# A minibinder against RsmD

The starting design is a 69-residue helical minibinder that rests its first and third helices against the target, the 16S rRNA methyltransferase RsmD from Nitrospirota. Every structure and effect described here is computed, and none rests on a measurement.

Target sequence: MRVIAGEAKGRRLKSPRGAETRPTSDKVKEALFSILGSRVVDARMLDLFAGTGAIGIEALSRGAARVDFVESDRAIADILEKNLAACGFQGRAEIHRTDAFRFLKQSRGPYDLIFADPPYHAWQLKKLLPAVERGAMISPGGLLIVEHFRRIALPNPIGTLQAVRSYEYGDTVLTLYHGERSK

Starting binder: MTEEEELERLEEEIAKELIAIEDEYLRLEDAGDKEAARKFLYESIERTAKKYPKLRHLFGEEYLSLIIQ

This is the structural model for those sequences.
């Protein structure tokens, strides 16, 4: 997988063995950043299921001010750290080596962008999404973006978060939530 | 021992069963018989609720709406 645009354009990111066959992830990444556009510039972002950093590193390359990465797998987090170092982004990144639920108990933010790509079924999503709403503050005009399988419905609303748009890319959906309308 | 700690433990115990039910529901829905898929889902959830009566309130319409819709 490689950085598509920005400061680190063209840099290859290390991934776990056998992860090279993820063409839909590249397509979804390109689509996400096309949708976000200039919202990425100077943004504070949370990459809640960071993996090797494909989404958060792309955001940094495109001008995000800072990204918090959450990743519970130690080996994957080590690869993420190496990818950040190879891109020169350590000063604008923080890696939280913990699971997402534990991270969210400590109230974080505010964030302009929150990205979540959990490998979850409906039961787990039922628990996760309210925890995001409570535990990660969203700036005025900020977005929560959830990547999910199209056959699994997401709740609307999630507390104060309102679903405003969904984009389908095969079996993958990006669903965007706004916080409460400011003012 | 707290009631909250007992609830968390029981939820972990049933998670694998619920995940399997959700996967089977999706396979049945993909086969094109939405009525059979919904019947399977409601019957399976009812069986799970009988196994874990203290957790029955967690298997309500809010949870099911994430699966069916």

Binder helix 1 runs along target residues H121 to Q124 and forms salt bridges with K127 and R151. A binder loop lies against target W123, while helix 3 reaches from target A122 and K126 toward the loop bearing A153 and P155. Each step makes one or two substitutions in the best design so far.

## Helix 3 and the target loop

The first step is L66->M. The binder's leucine touches target K126, L154 and P155, and its backbone hydrogen-bonds to that of A153. The variant is a far better predicted binder, and M66 is carried forward. Methionine keeps the backbone bond and contacts A122, L125, K126, I152, A153 and P155, while binder Q69 comes to rest on A153. The flexible, unbranched side chain probably fits better between the target's helix and loop.

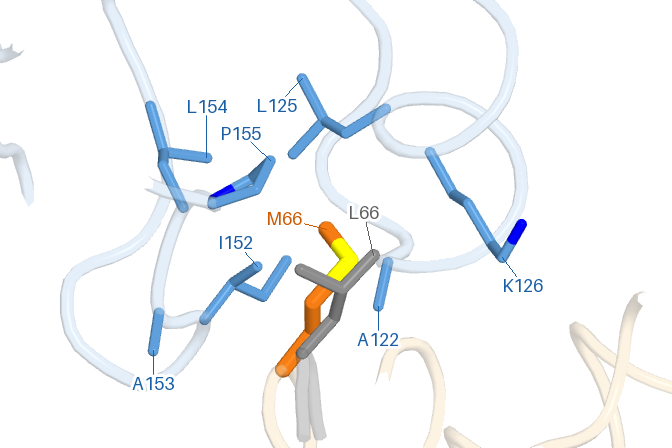
L66->M, with the old side chain gray, the new one orange, and target residues including A122, L125 and I152 blue. Dashes in these pictures mark polar contacts in a single prediction; a bond that most other predictions lack is treated as absent in the text.

M66->E puts a carboxylate among those same target residues. The predicted loss is large, and methionine stays. No reliable binding arrangement emerges, plausibly because burying a charge in mostly nonpolar surroundings is costly.

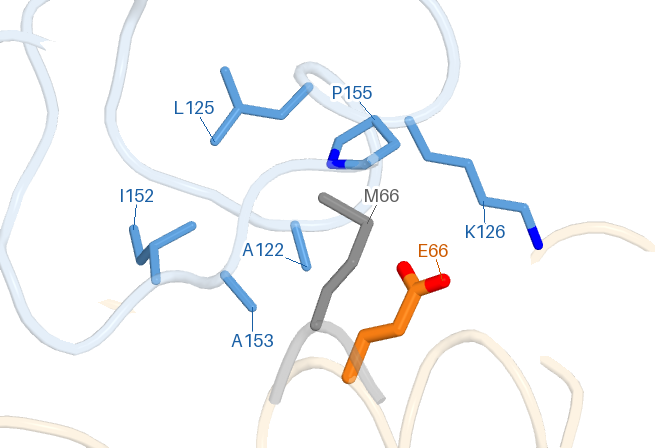
M66->E among target A122, L125, K126, I152, A153 and P155.

## Around target H121 and W123

I19->T shortens a binder side chain that lies against target H121 and Q124. Predicted binding is about the same, and isoleucine is retained. Threonine touches only H121, suggesting that the Q124 contact contributes little.

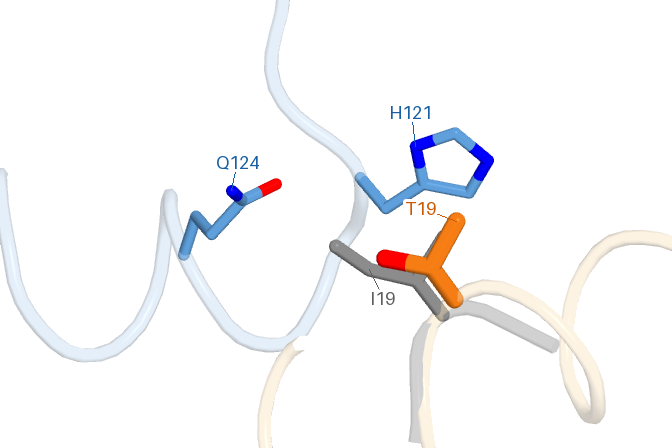
I19->T beside target H121 and Q124.

Binder Y63 rests against target A122, W123 and K126, and Y63->W enlarges its ring system. This is predicted to impair binding severely and is dropped. Tryptophan touches the same residues, so the contacts alone do not explain the loss.

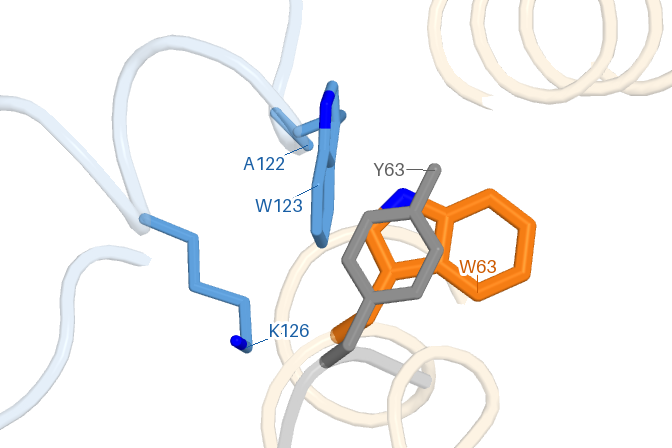
Y63->W with target A122, W123 and K126.

The next step pairs D23->L with Q69->L. Binder D23 touches and hydrogen-bonds to target H121, while Q69 lies against A153. The pair makes a poorer predicted binder and is set aside. L23 still meets H121 but cannot bond to it, and L69 touches R151 and A153. The missing hydrogen bond may matter, although either substitution could be responsible.

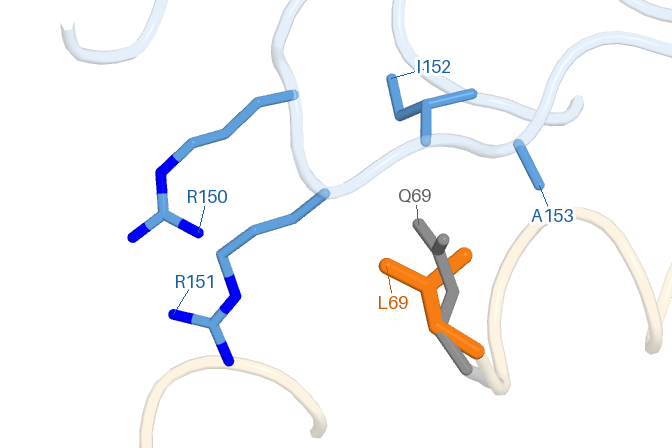
Q69->L beside target R150, R151, I152 and A153.

L18->V trims a binder residue that leans on target W123. The substitution is predicted to be harmless but brings no gain, so leucine remains. Valine still reaches W123, and binder L58 adds a contact with K126. A smaller aliphatic group apparently suffices here.

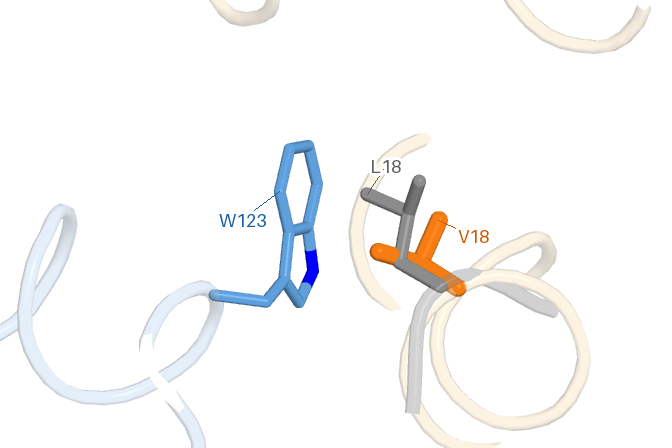
L18->V next to target W123.

D30->S and Y63->A together remove the binder's D30 salt bridge to target R151 and the ring that meets A122, W123 and K126. The variant is predicted to bind far worse and is discarded. Its position on the target is uncertain. Lost charge pairing and lost packing are both plausible causes, and this step cannot separate them.

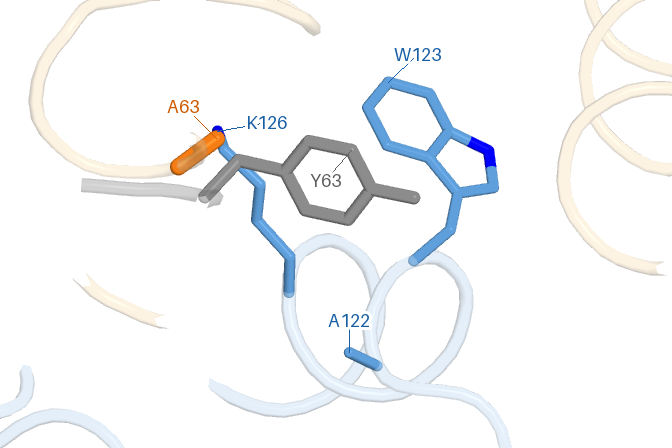
Y63->A, overlaid on the earlier design's pose, with target A122, W123 and K126.

Binder E22 touches target H121 and A122 and hydrogen-bonds to the backbone of A122 and W123. E22->F brings a large predicted loss, so glutamate stays. The variant cannot be placed with confidence. A phenyl ring cannot replace those hydrogen bonds, which probably help to anchor helix 1.

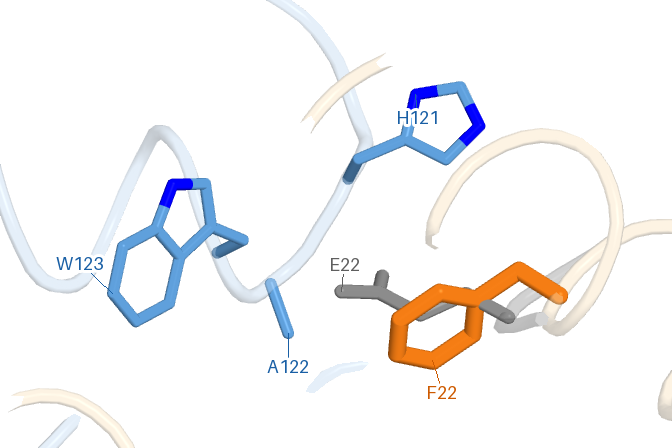
E22->F, superimposed on the earlier design's pose, with target H121, A122 and W123.

A15->G and L58->W alter two binder residues near target W123: the alanine only grazes it, while the leucine sits against it. The pair is predicted to improve binding, and both substitutions join M66. G15 remains marginal, and W58 contacts W123. The broader aromatic surface is a plausible source of the gain, but neither substitution is tested alone.

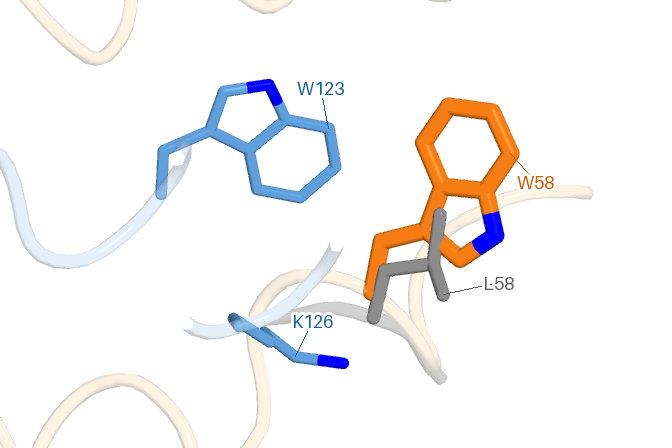
L58->W with target W123 and K126.

## Along the target loop from R150 to P155

M66->L restores the starting residue where methionine touches target A122, L125, K126, I152, A153 and P155. The result is a far poorer predicted binder, and it is not kept. Leucine picks up L154 but loses L125, I152 and A153, including the backbone bond. Shape, beyond hydrophobicity alone, seems to matter here.

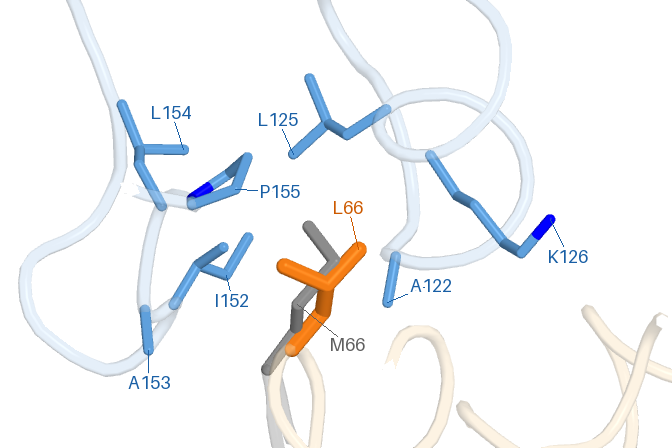
M66->L among target residues including L125, I152, L154 and P155.

M66->Q offers the same pocket a polar side chain of about methionine's length. It is predicted to be very harmful, and M66 stays. Glutamine hydrogen-bonds to the target's A153 backbone, and the bond between backbones survives, but the packing disappears. Polar bonding apparently cannot replace a nonpolar fit.

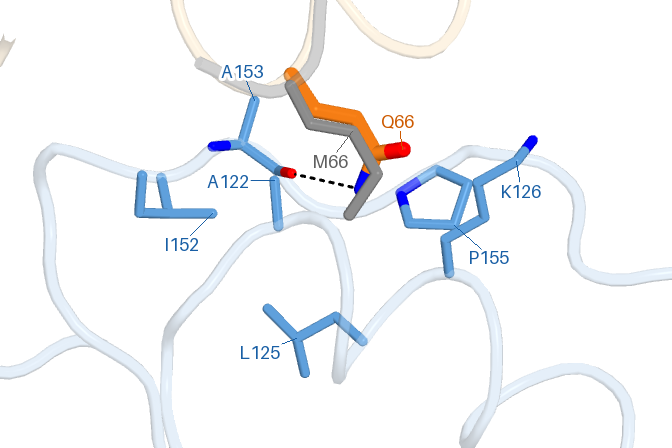
M66->Q with target residues including L125, I152 and A153.

E22->D shortens the binder side chain that bonds to the backbone of target A122 and W123, while E29->R reverses a charge paired with R151. Together they give a large predicted loss and are dropped. No dependable pose is found. Aspartate may fall short of the backbone and arginine may repel R151, but their shares are unknown.

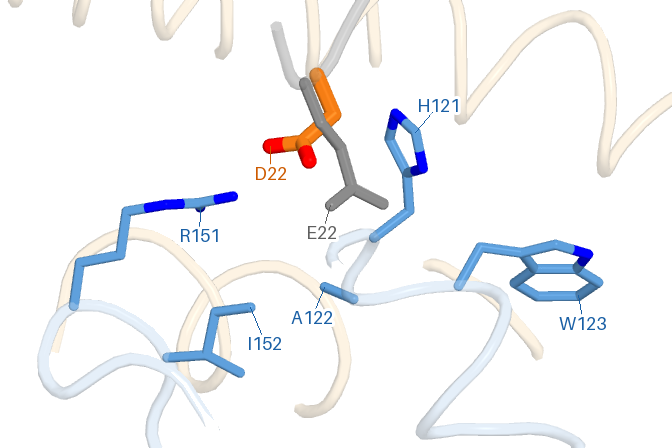
E22->D with target H121, A122, W123, R151 and I152.

Next come I19->H and Q69->I. Binder I19 touches target H121 and Q124. In the best design so far, Q69 touches R151 and hydrogen-bonds to the backbone of R150 and R151. The variant is predicted to bind worse and is set aside. H19 keeps its neighbours and adds a hydrogen bond to Q124. I69 lies against R151, I152 and A153 without the backbone bonds, and binder M66 loses I152. The losses along this loop may outweigh the added contacts.

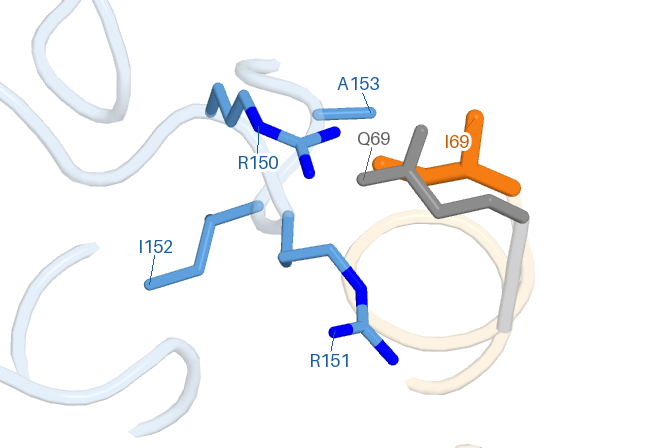
Q69->I alongside target R150, R151, I152 and A153.

Q69->Y changes only that glutamine, the partner of the target's R150 and R151 backbone. It is predicted to impair binding, so Q69 remains. Tyrosine bonds to the R150 backbone and touches R151, I152 and A153, but lacks the bond to R151. Glutamine's compact amide seems to suit this edge better than added bulk.

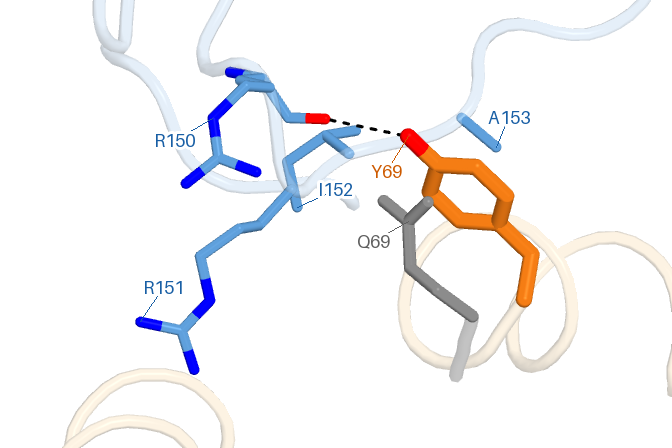
Q69->Y near target R150, R151, I152 and A153.

## The rim of target W123 and the binder's tail

L18->I and I19->N change neighbouring binder residues, the first touching target W123 and the second H121 and Q124. Predicted binding is essentially unchanged, and neither is adopted. I18 keeps W123, while N19 touches H121 and hydrogen-bonds to W123. Binder F59 also takes the place of W58 against W123, and these exchanges may roughly cancel.

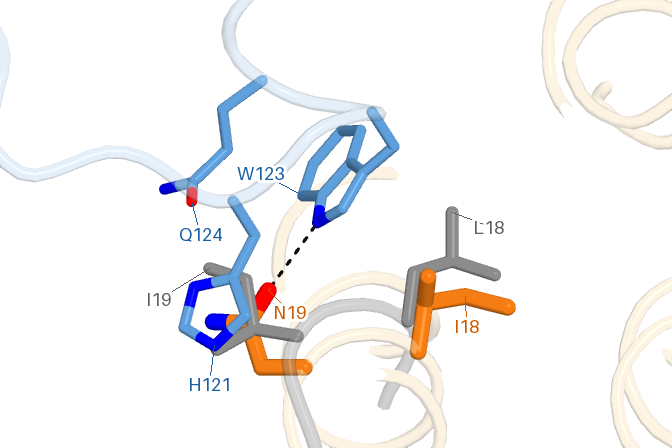
L18->I and I19->N with target H121, W123 and Q124.

F59->L replaces a binder ring that has no consistent target contact in the best design so far. It is predicted to be helpful and is carried forward. Leucine only brushes target W123, while binder I14 gains a contact with W123 and M66 loses I152. Leucine's own contacts do not explain the gain, which may come from nearby residues settling differently.

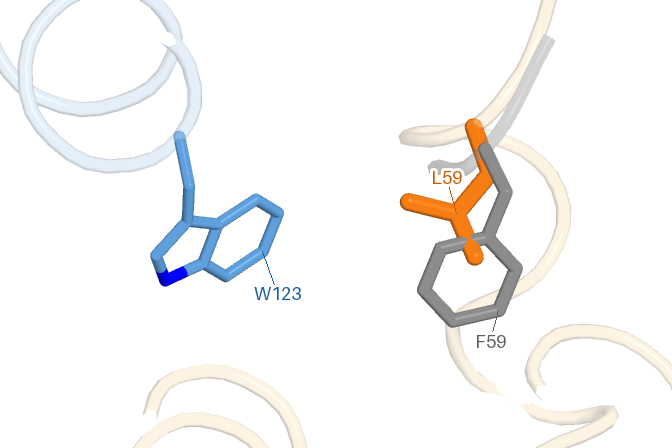
F59->L near target W123.

L59->N makes that lightly touching residue polar, and E62->Y removes the binder's salt bridge to target K126. The combination is predicted to bind much worse and is rejected. Its placement is unreliable. The lost charge pair, a disturbed binder loop or both could be responsible.

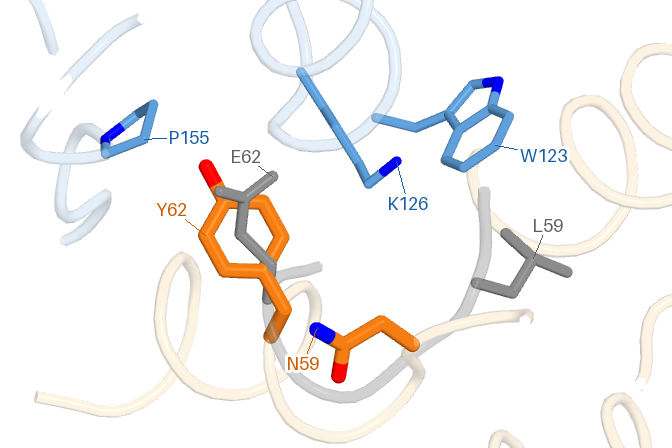
L59->N and E62->Y with target W123, K126 and P155.

I68->P changes a binder tail residue with no lasting target contact. The predicted loss is large, and isoleucine stays. No convincing complex emerges. Proline restricts the backbone and lacks an amide hydrogen, so it may distort the segment carrying M66 and Q69.

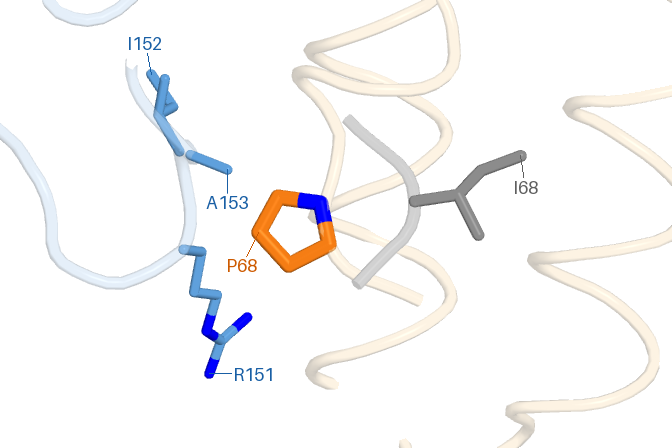
I68->P near target R151, I152 and A153.

## The interface as a whole

The best design overall carries A15->G, L58->W, F59->L and L66->M. It is a far better predicted binder than the start, and its interface is modelled with confidence.

Final binder: MTEEEELERLEEEIGKELIAIEDEYLRLEDAGDKEAARKFLYESIERTAKKYPKLRHWLGEEYLSMIIQ

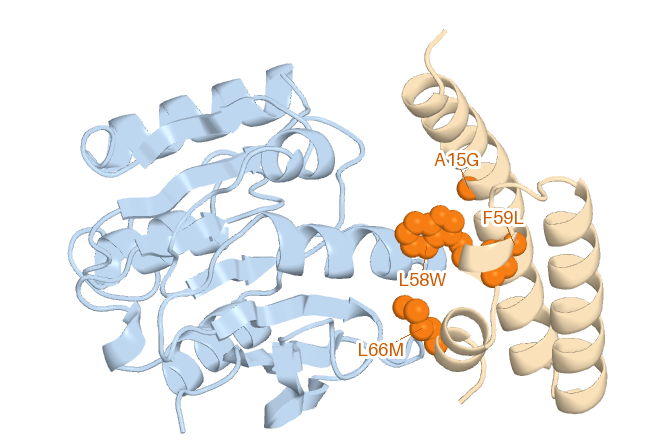
The final complex, with the target pale blue, the binder pale orange, and side chains that differ from the start as orange spheres.

The predictions most clearly favor methionine at binder position 66, between the target's helix and loop, over leucine, glutamine or glutamate. They also favor glutamate at 22, bonding to the backbone of target A122 and W123, tyrosine rather than tryptophan at 63, and glutamine at 69 beside the target's R150 and R151. Around target W123, they prefer leucine to phenylalanine at binder position 59, and favor W58 together with G15. Binder positions 18 and 19 are more forgiving.

The favored design also meets the target's positive charges with acidic side chains: binder E4 and E8 pair with K105, E11 with K127, E29 and D30 with R151, and E62 with K126, although no step isolates any of these bridges. The predictions argue against polarity at 66, proline at 68, and trading hydrogen bonds to the target's backbone for hydrophobic bulk.